# A nanobody against a nuclear transport factor 2 family protein

The nanobody covered a stretch of β-sheet on its target, a nuclear transport factor 2 family protein, together with the side of a helix and some nearby loops. This surface mixes hydrophobic side chains and accessible backbone with charges of both signs.

Target sequence: MSLEELENKQAISEVISKFSALELDVDKQSELFTPDTHIEIFMDGNKVLEANGRQEMKEKFGTLTAEKSYHMNGQQVITLESAEKAIDLHYCKATLIAKDKEGNTTITTNYIRYTDTLVKQEGKWLISNRHQEFVITDTRPFNA

Starting nanobody: EVQLVESGGGLVQAGGSLRLSCVASGIDFGNGVYAWYRQPPGNERDWVATIFDHVITHADSVKGRFTVSRDNAKNTLYLQMNSLEPEDTATYYCWDNQEKIWGQGTLVTVSS

Structure prediction before any mutation:
């Protein structure tokens, strides 16, 4: 692996980690995407959401709230298709604490698989396409 | 037994409106993911709209014309369809992602 390839994989890994570290800050998360990005979300193999561009991303995800969130990234495989295009496959365990409609506190654990296409623009890696699959979702009562 | 039953389909002229209902039995709708899909004759099932907690999203082809909502007191999910076009002709299904169940569908036919 060349130094350039190593540096590119490291930079991509940092973009992916930064997305999760920002938790629910969609405005800042949107800066990690190309302006014309395309996002599709799937649950149990069925598409449930689509967003085109940063503005739709902010509108559709910016109303999602929780009292607490914790995103933990897992397995990651990065394929460099060129010096300026990559595919990133990664997993994330996203845990959310929120109130249900009766005011009871719940804990939801989402096991998510992402397939991201990234492109390098002006020296920065940005997500240009995201396929986000909620593989397992588990919601339970939470008594902290 | 958990079931979803769609209703409100029928024949409507282009430019018209319909409201579809999806009534759940055996469960109550909650904060989960609920969605409408449609299957045009001879084609694959396409995503129409989703409601997830406070988040509502629609496919580009129906954005501004269709609105999804729910009434938890009636245990009912709605799809309000306005400015209908012949291309909206399909069997419409509701989906409960938590229970992994589909309804049986309701046919909407939009004539020109």
């Amino acid at each position: 692996m060349s130094l350039e390839e190593l540096e590119n994989k490291q930079a991509i890994s940092e973009v992916i980690s930064k997305f999760s570290a920002l938790e629910l800050d969609v405005d800042k998360q949107s800066e990690l995407f190309t302006p014309d990005t395309h996002i599709e979300i799937f649950m149990d193999g069925n598409k449930v959401l689509e967003a085109n561009g940063r503005q739709e991303m902010k509108e559709k995800f910016g109303t999602l709230t929780a009292e607490k969130s914790y995103h933990m990234n897992g397995q990651q495989v990065i394929t460099l298709e060129s010096a300026e295009k990559a595919i990133d496959l990664h997993y994330c365990k996203a845990t959310l604490i929120a109130k249900d409609k009766e005011g009871n506190t719940t804990i939801t654990t989402n096991y998510i698989r992402y397939t991201d296409t990234l492109v390098k623009q002006e020296g920065k890696w940005l997500i240009s396409n995201r396929h986000q699959e909620f593989v397992i979702t588990d919601t339970r009562p939470f008594n902290a | 037994e958990v079931q979803l039953v769609e209703s409100g389909g029928g024949l409507v002229q282009a430019g018209g409106s319909l409201r579809l209902s999806c009534v759940a039995s055996g469960i109550d709708f909650g904060n989960g993911v609920y969605a409408w899909y449609r299957q045009p004759p001879g084609n694959e099932r396409d995503w129409v709209a989703t409601i997830f907690d406070h988040v509502i999203t629609h496919a580009d082809s129906v954005k501004g014309r269709f609105t999804v909502s729910r009434d938890n007191a009636k245990n009912t999910l709605y799809l309000q369809m306005n400015s209908l076009e012949p291309e909206d002709t399909a069997t419409y299904y509701c989906w409960d992602n938590q229970e992994k169940i589909w309804g049986q569908g309701t046919l909407v036919t939009v004539s020109s």

Residues are numbered sequentially along each chain, without an antibody numbering scheme. All structures, and all verdicts on whether binding rose, fell or held, came from computation rather than measurement.

At the start, nanobody residues Y37, W47 and T50 lay along the target strand spanning N46 to E50, and V33 rested on target M43 and V48. CDR2 reached the target's helix at K60, CDR3 met its M43 and D44, and CDR1 approached its K101. Each mutant carried one substitution in the parent, meaning the best design up to that point.

## The base of CDR3

The substitution W95R replaced a nanobody tryptophan that only grazed target D44 and N46. It was predicted to weaken binding, and the parent was retained. The mutant could not be placed confidently on the target, so there was no evidence that the arginine paired with D44. A positive charge may have been hard to accommodate at this position.

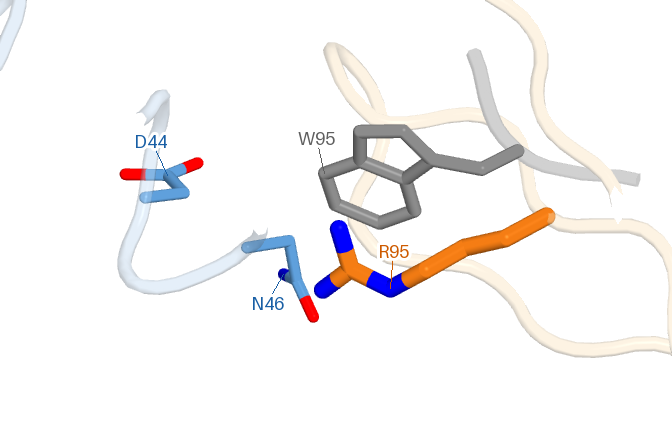
W95R beside target D44 and N46, with the old side chain gray, the new one orange and target residues blue. Here and below, any dashes link polar atoms that lie close in one sampled model; the text goes by what most predictions agree on, which may be fewer bonds.

## CDR1 and the target loop at K101

G30N added an amide side chain where the nanobody's glycine had made glancing contact with target K101. Predicted binding weakened, and glycine stayed. No reliable bound arrangement emerged, but glycine permits backbone angles that other residues disfavor, and the loop may have needed them.

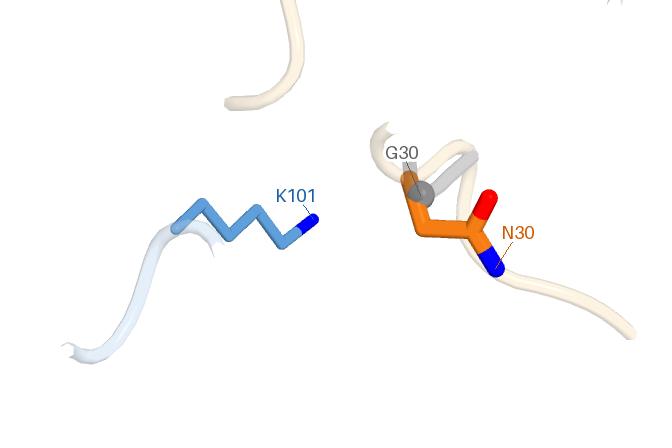
G30N near target K101, with the mutant laid onto the parent's pose.

Next door, F29Q changed a phenylalanine that hydrogen-bonded to target K101 through its backbone. This too was predicted to weaken binding and was dropped. The mutant's placement was uncertain. Since glutamine offers the same backbone groups, the loss more likely came from removing the ring, which may have supported the loop's shape.

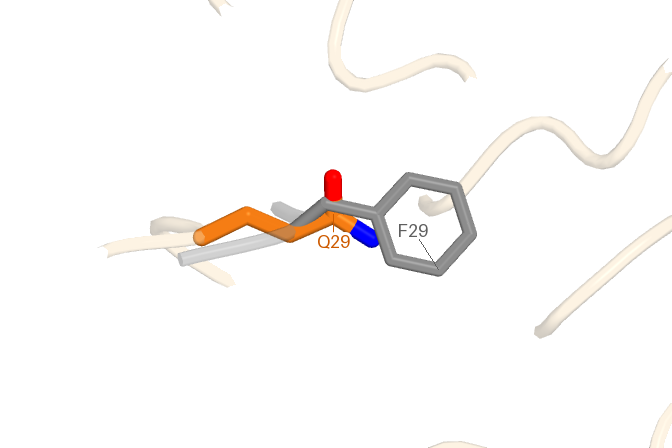
F29Q, with no target residue close enough to be drawn.

D28T exchanged a CDR1 aspartate, which had no persistent contact with the target, for a neutral, β-branched threonine. The substitution was predicted to strengthen binding, and this mutant became the parent. Threonine made no lasting contact either, so the contacts did not explain the gain. An indirect effect of charge or loop conformation was possible.

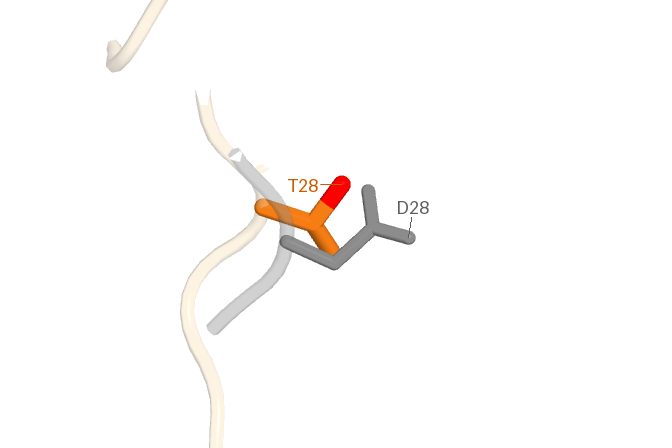
D28T, with no target residue near enough to show.

In the new parent, nanobody F29 no longer held a steady contact with the target, and F29S reduced it to a small polar residue. Binding was predicted to weaken, so phenylalanine remained. Serine also failed to engage the target. Nanobody T57 gained a hydrogen bond to the backbone of target E50, but this apparently did not make up for the missing ring.

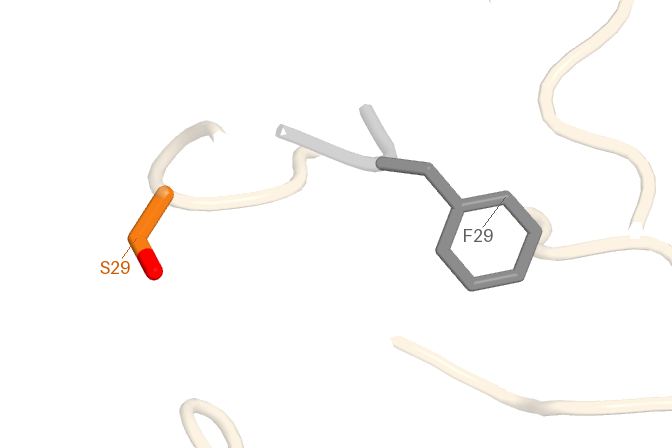
F29S, with the parent laid onto the mutant's pose and no target residue close enough to draw.

G30Y put a large aromatic residue in place of the glycine that brushed target K101. The prediction was weaker binding, and the mutant was set aside. Tyrosine found no stable partner, although the bond from nanobody T57 to the target's E50 backbone appeared again. As with asparagine, a side chain here may have disturbed the loop.

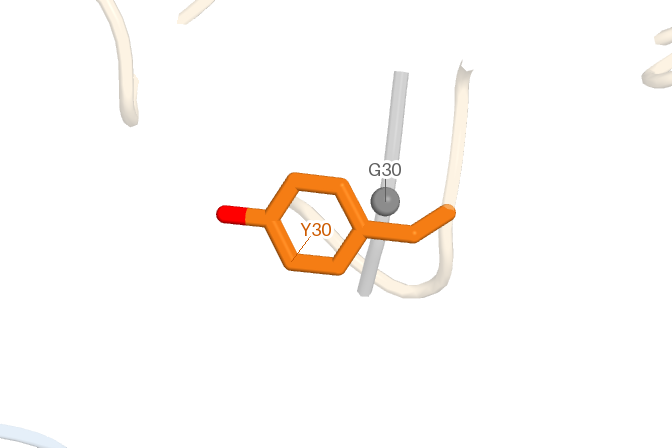
G30Y, with no target residue within drawing range.

F29K tried a long, positively charged side chain in place of the phenylalanine, which lacked a regular target partner. It was predicted to weaken binding and was not kept. Lysine formed no consistent contact. Taken with glutamine and serine, this suggested that the ring served the nanobody's own structure.

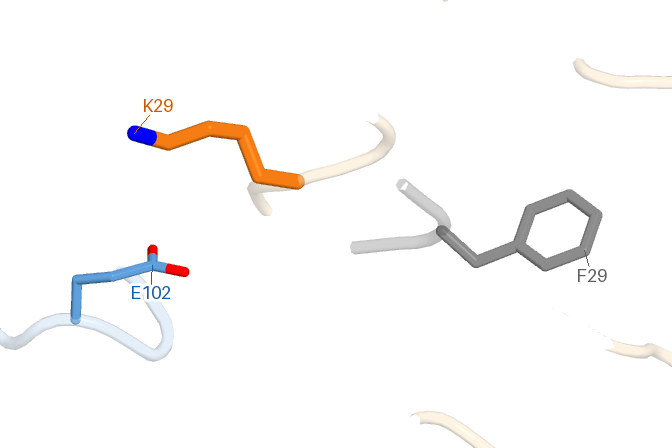
F29K near target E102, with the parent laid onto the mutant's pose.

## CDR2 at the strand and helix, and the CDR1 rim

Nanobody T57 lay against target L49 and K60 and hydrogen-bonded to the lysine. T57I preserved its β-branching but removed the hydroxyl. The substitution was predicted to weaken binding greatly, and the parent stood. No dependable model of the complex resulted. The likely cost was a lost hydrogen bond, with a larger nonpolar group left beside the lysine's charge.

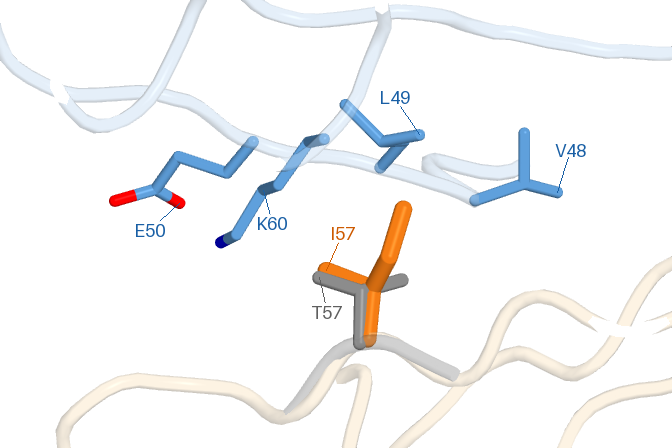
T57I among target V48, L49, E50 and K60, with the mutant laid onto the parent's pose.

Back in CDR1, G30T placed threonine where glycine lightly touched target K101. Predicted binding fell, so glycine was again retained. The mutant had no well-defined position on the target. Amide, aromatic and β-branched replacements had now all fared worse, consistent with a need for glycine's backbone freedom.

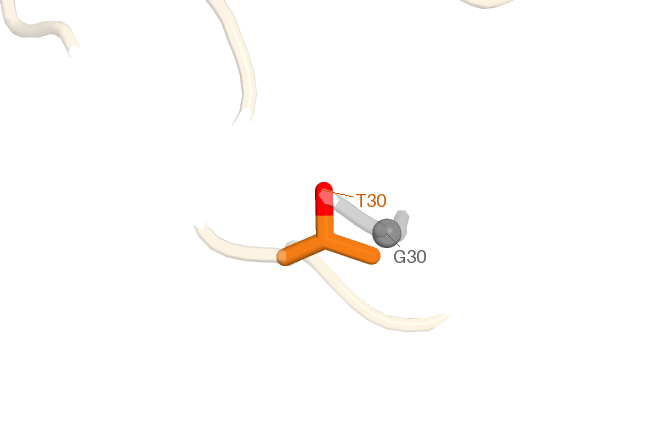
G30T, with no target residue close enough to appear.

T57D introduced a carboxylate in place of the threonine that contacted target L49 and hydrogen-bonded to K60. This was predicted to strengthen binding, and it joined D28T in the parent. Aspartate kept the packing against L49 and K60, formed a salt bridge with K60 and hydrogen-bonded to the backbone of target E50. It probably suited the site because a carboxylate can engage both a lysine and a backbone NH, neither of which isoleucine can hydrogen-bond to.

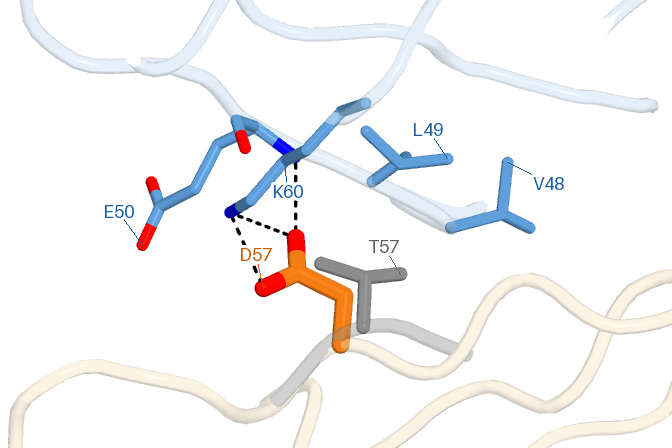
T57D with target V48, L49, E50 and K60.

In CDR1, N31D turned an asparagine resting against target K101 into an acid of nearly the same shape. Predicted binding was essentially unchanged, and the parent kept asparagine. Aspartate still leaned on K101, without a salt bridge, and sat near the negative charge of target D100. Any attraction to the lysine may have been offset by that repulsion.

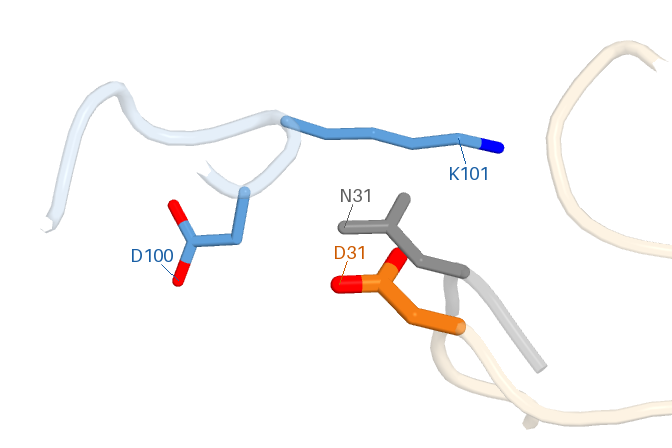
N31D beside target D100 and K101.

V55L lengthened a CDR2 valine that only just reached target L49, K60 and T63. Binding was predicted to strengthen, and the substitution was carried forward with D28T and T57D. Leucine settled against target L49, K60 and L64. Its extra reach probably let it cover the hydrophobic patch formed by those leucines and the aliphatic stem of the lysine.

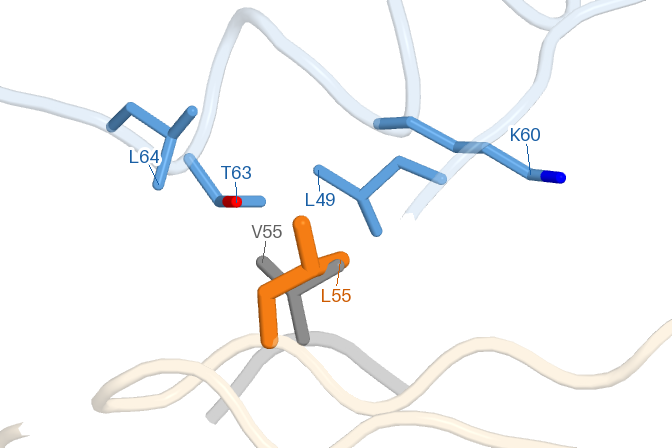
V55L with target L49, K60, T63 and L64.

Nanobody T50 sat against target V48 and hydrogen-bonded to its backbone. T50L made this residue larger and nonpolar. A large loss of binding was predicted, and threonine stayed. The complex could not be modelled with confidence. Leucine's side chain cannot make the hydrogen bond, and its bulk may also have crowded the target strand.

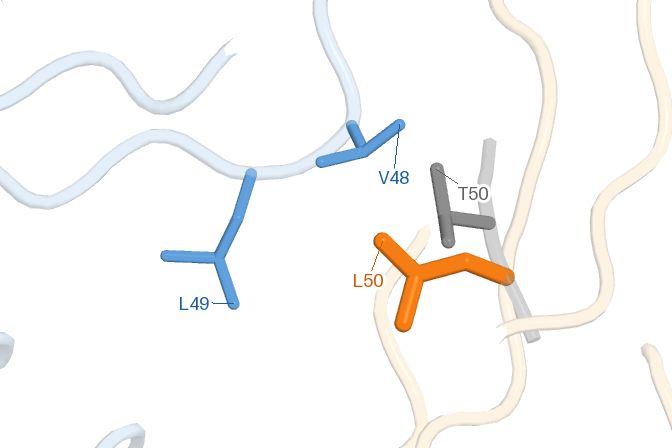
T50L next to target V48 and L49.

## CDR3 and the target turn at D44

W95S removed the bulky ring that skimmed target D44 and N46. It was predicted to leave binding about the same, and the parent was unchanged. Serine had no sustained target contact, but nanobody N97 now touched target V48, and nanobody K100 formed a salt bridge with target D44. These gains may have compensated. The earlier result with arginine therefore more likely reflected its charge or shape than a need for tryptophan, although the parents differed.

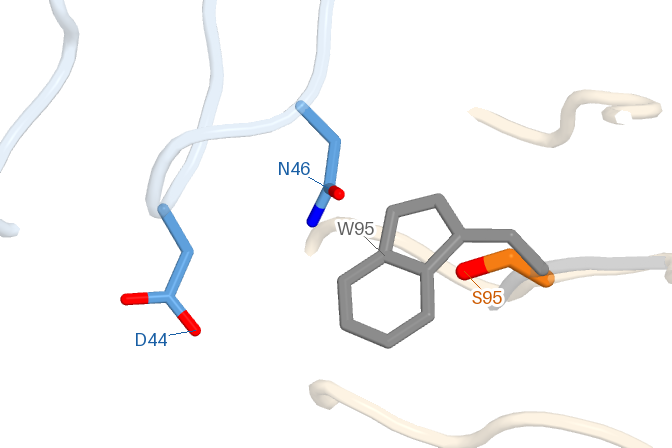
W95S beside target D44 and N46.

K100I replaced the nanobody lysine lying against target D44 with a hydrophobic residue. Predicted binding held roughly level, and the substitution was not adopted. Isoleucine maintained the contact with D44, while nanobody W95 gained packing against target M43 and V48. The lysine's charge was apparently either of little value or balanced by the new packing.

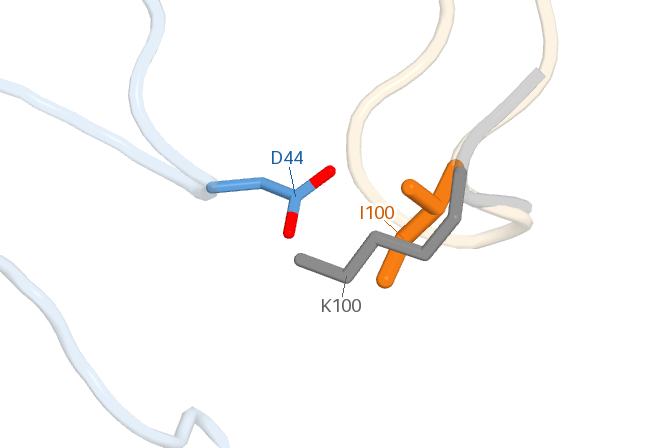
K100I next to target D44.

## CDR2 beside target K60

D57Y put tyrosine in place of the aspartate that touched target L49, paired with K60 and bonded to the E50 backbone. It was predicted to weaken binding, so aspartate was kept. Tyrosine still packed against L49 and K60 but made neither polar interaction. Elsewhere, nanobody L55 lost its contact with target L49, and nanobody N31 lost its contact with target K101. The like charges of nanobody R70 and target K101 also separated. The ring probably shifted the interface as well as giving up the carboxylate's bonds.

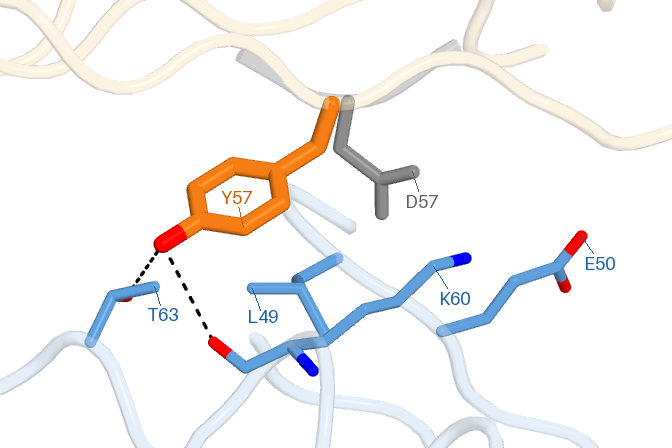
D57Y with target L49, E50, K60 and T63.

## The whole interface

The best design combined D28T, V55L and T57D. It was predicted to bind far more strongly than the starting nanobody, and its interface was modelled with moderate confidence.

Final nanobody: EVQLVESGGGLVQAGGSLRLSCVASGITFGNGVYAWYRQPPGNERDWVATIFDHLIDHADSVKGRFTVSRDNAKNTLYLQMNSLEPEDTATYYCWDNQEKIWGQGTLVTVSS

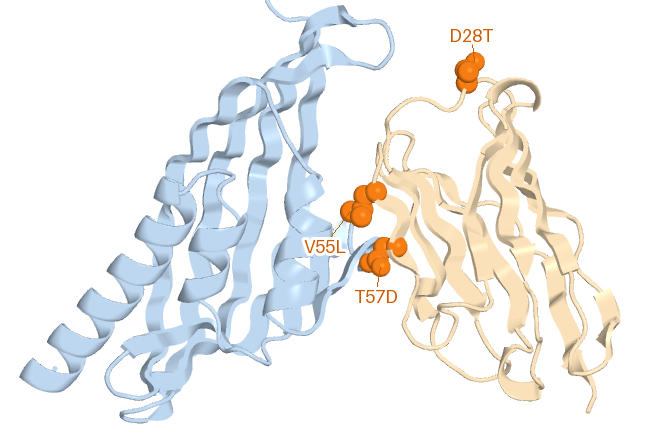
The final complex, with the target pale blue, the nanobody pale orange and the side chains that differ from the start as orange spheres.

The predictions favored a binder that hydrogen-bonded to the backbone of the target strand while covering its hydrophobic side chains. Nanobody Y37, T50 and D57 supplied the bonds, to target K47, V48 and E50 respectively. Nanobody V33, W47, N97 and W102 added packing, although they, like Y37, were never varied.

In CDR2, the favored pattern was a small hydroxyl-bearing residue at 50, leucine at 55 to reach target L49 and L64, and a short acid at 57 facing target K60. In CDR1, the predictions preferred threonine to aspartate at 28, along with phenylalanine at 29 and glycine at 30, despite little direct contact. Nanobody positions 31, 95 and 100 tolerated aspartate, serine and isoleucine respectively, without benefit.

The changes to avoid were polar replacements for nanobody F29, a side chain at 30, arginine at 95 and tyrosine at 57. Above all, predicted binding suffered when a hydrogen-bonding residue at 50 or 57 gave way to a purely aliphatic one.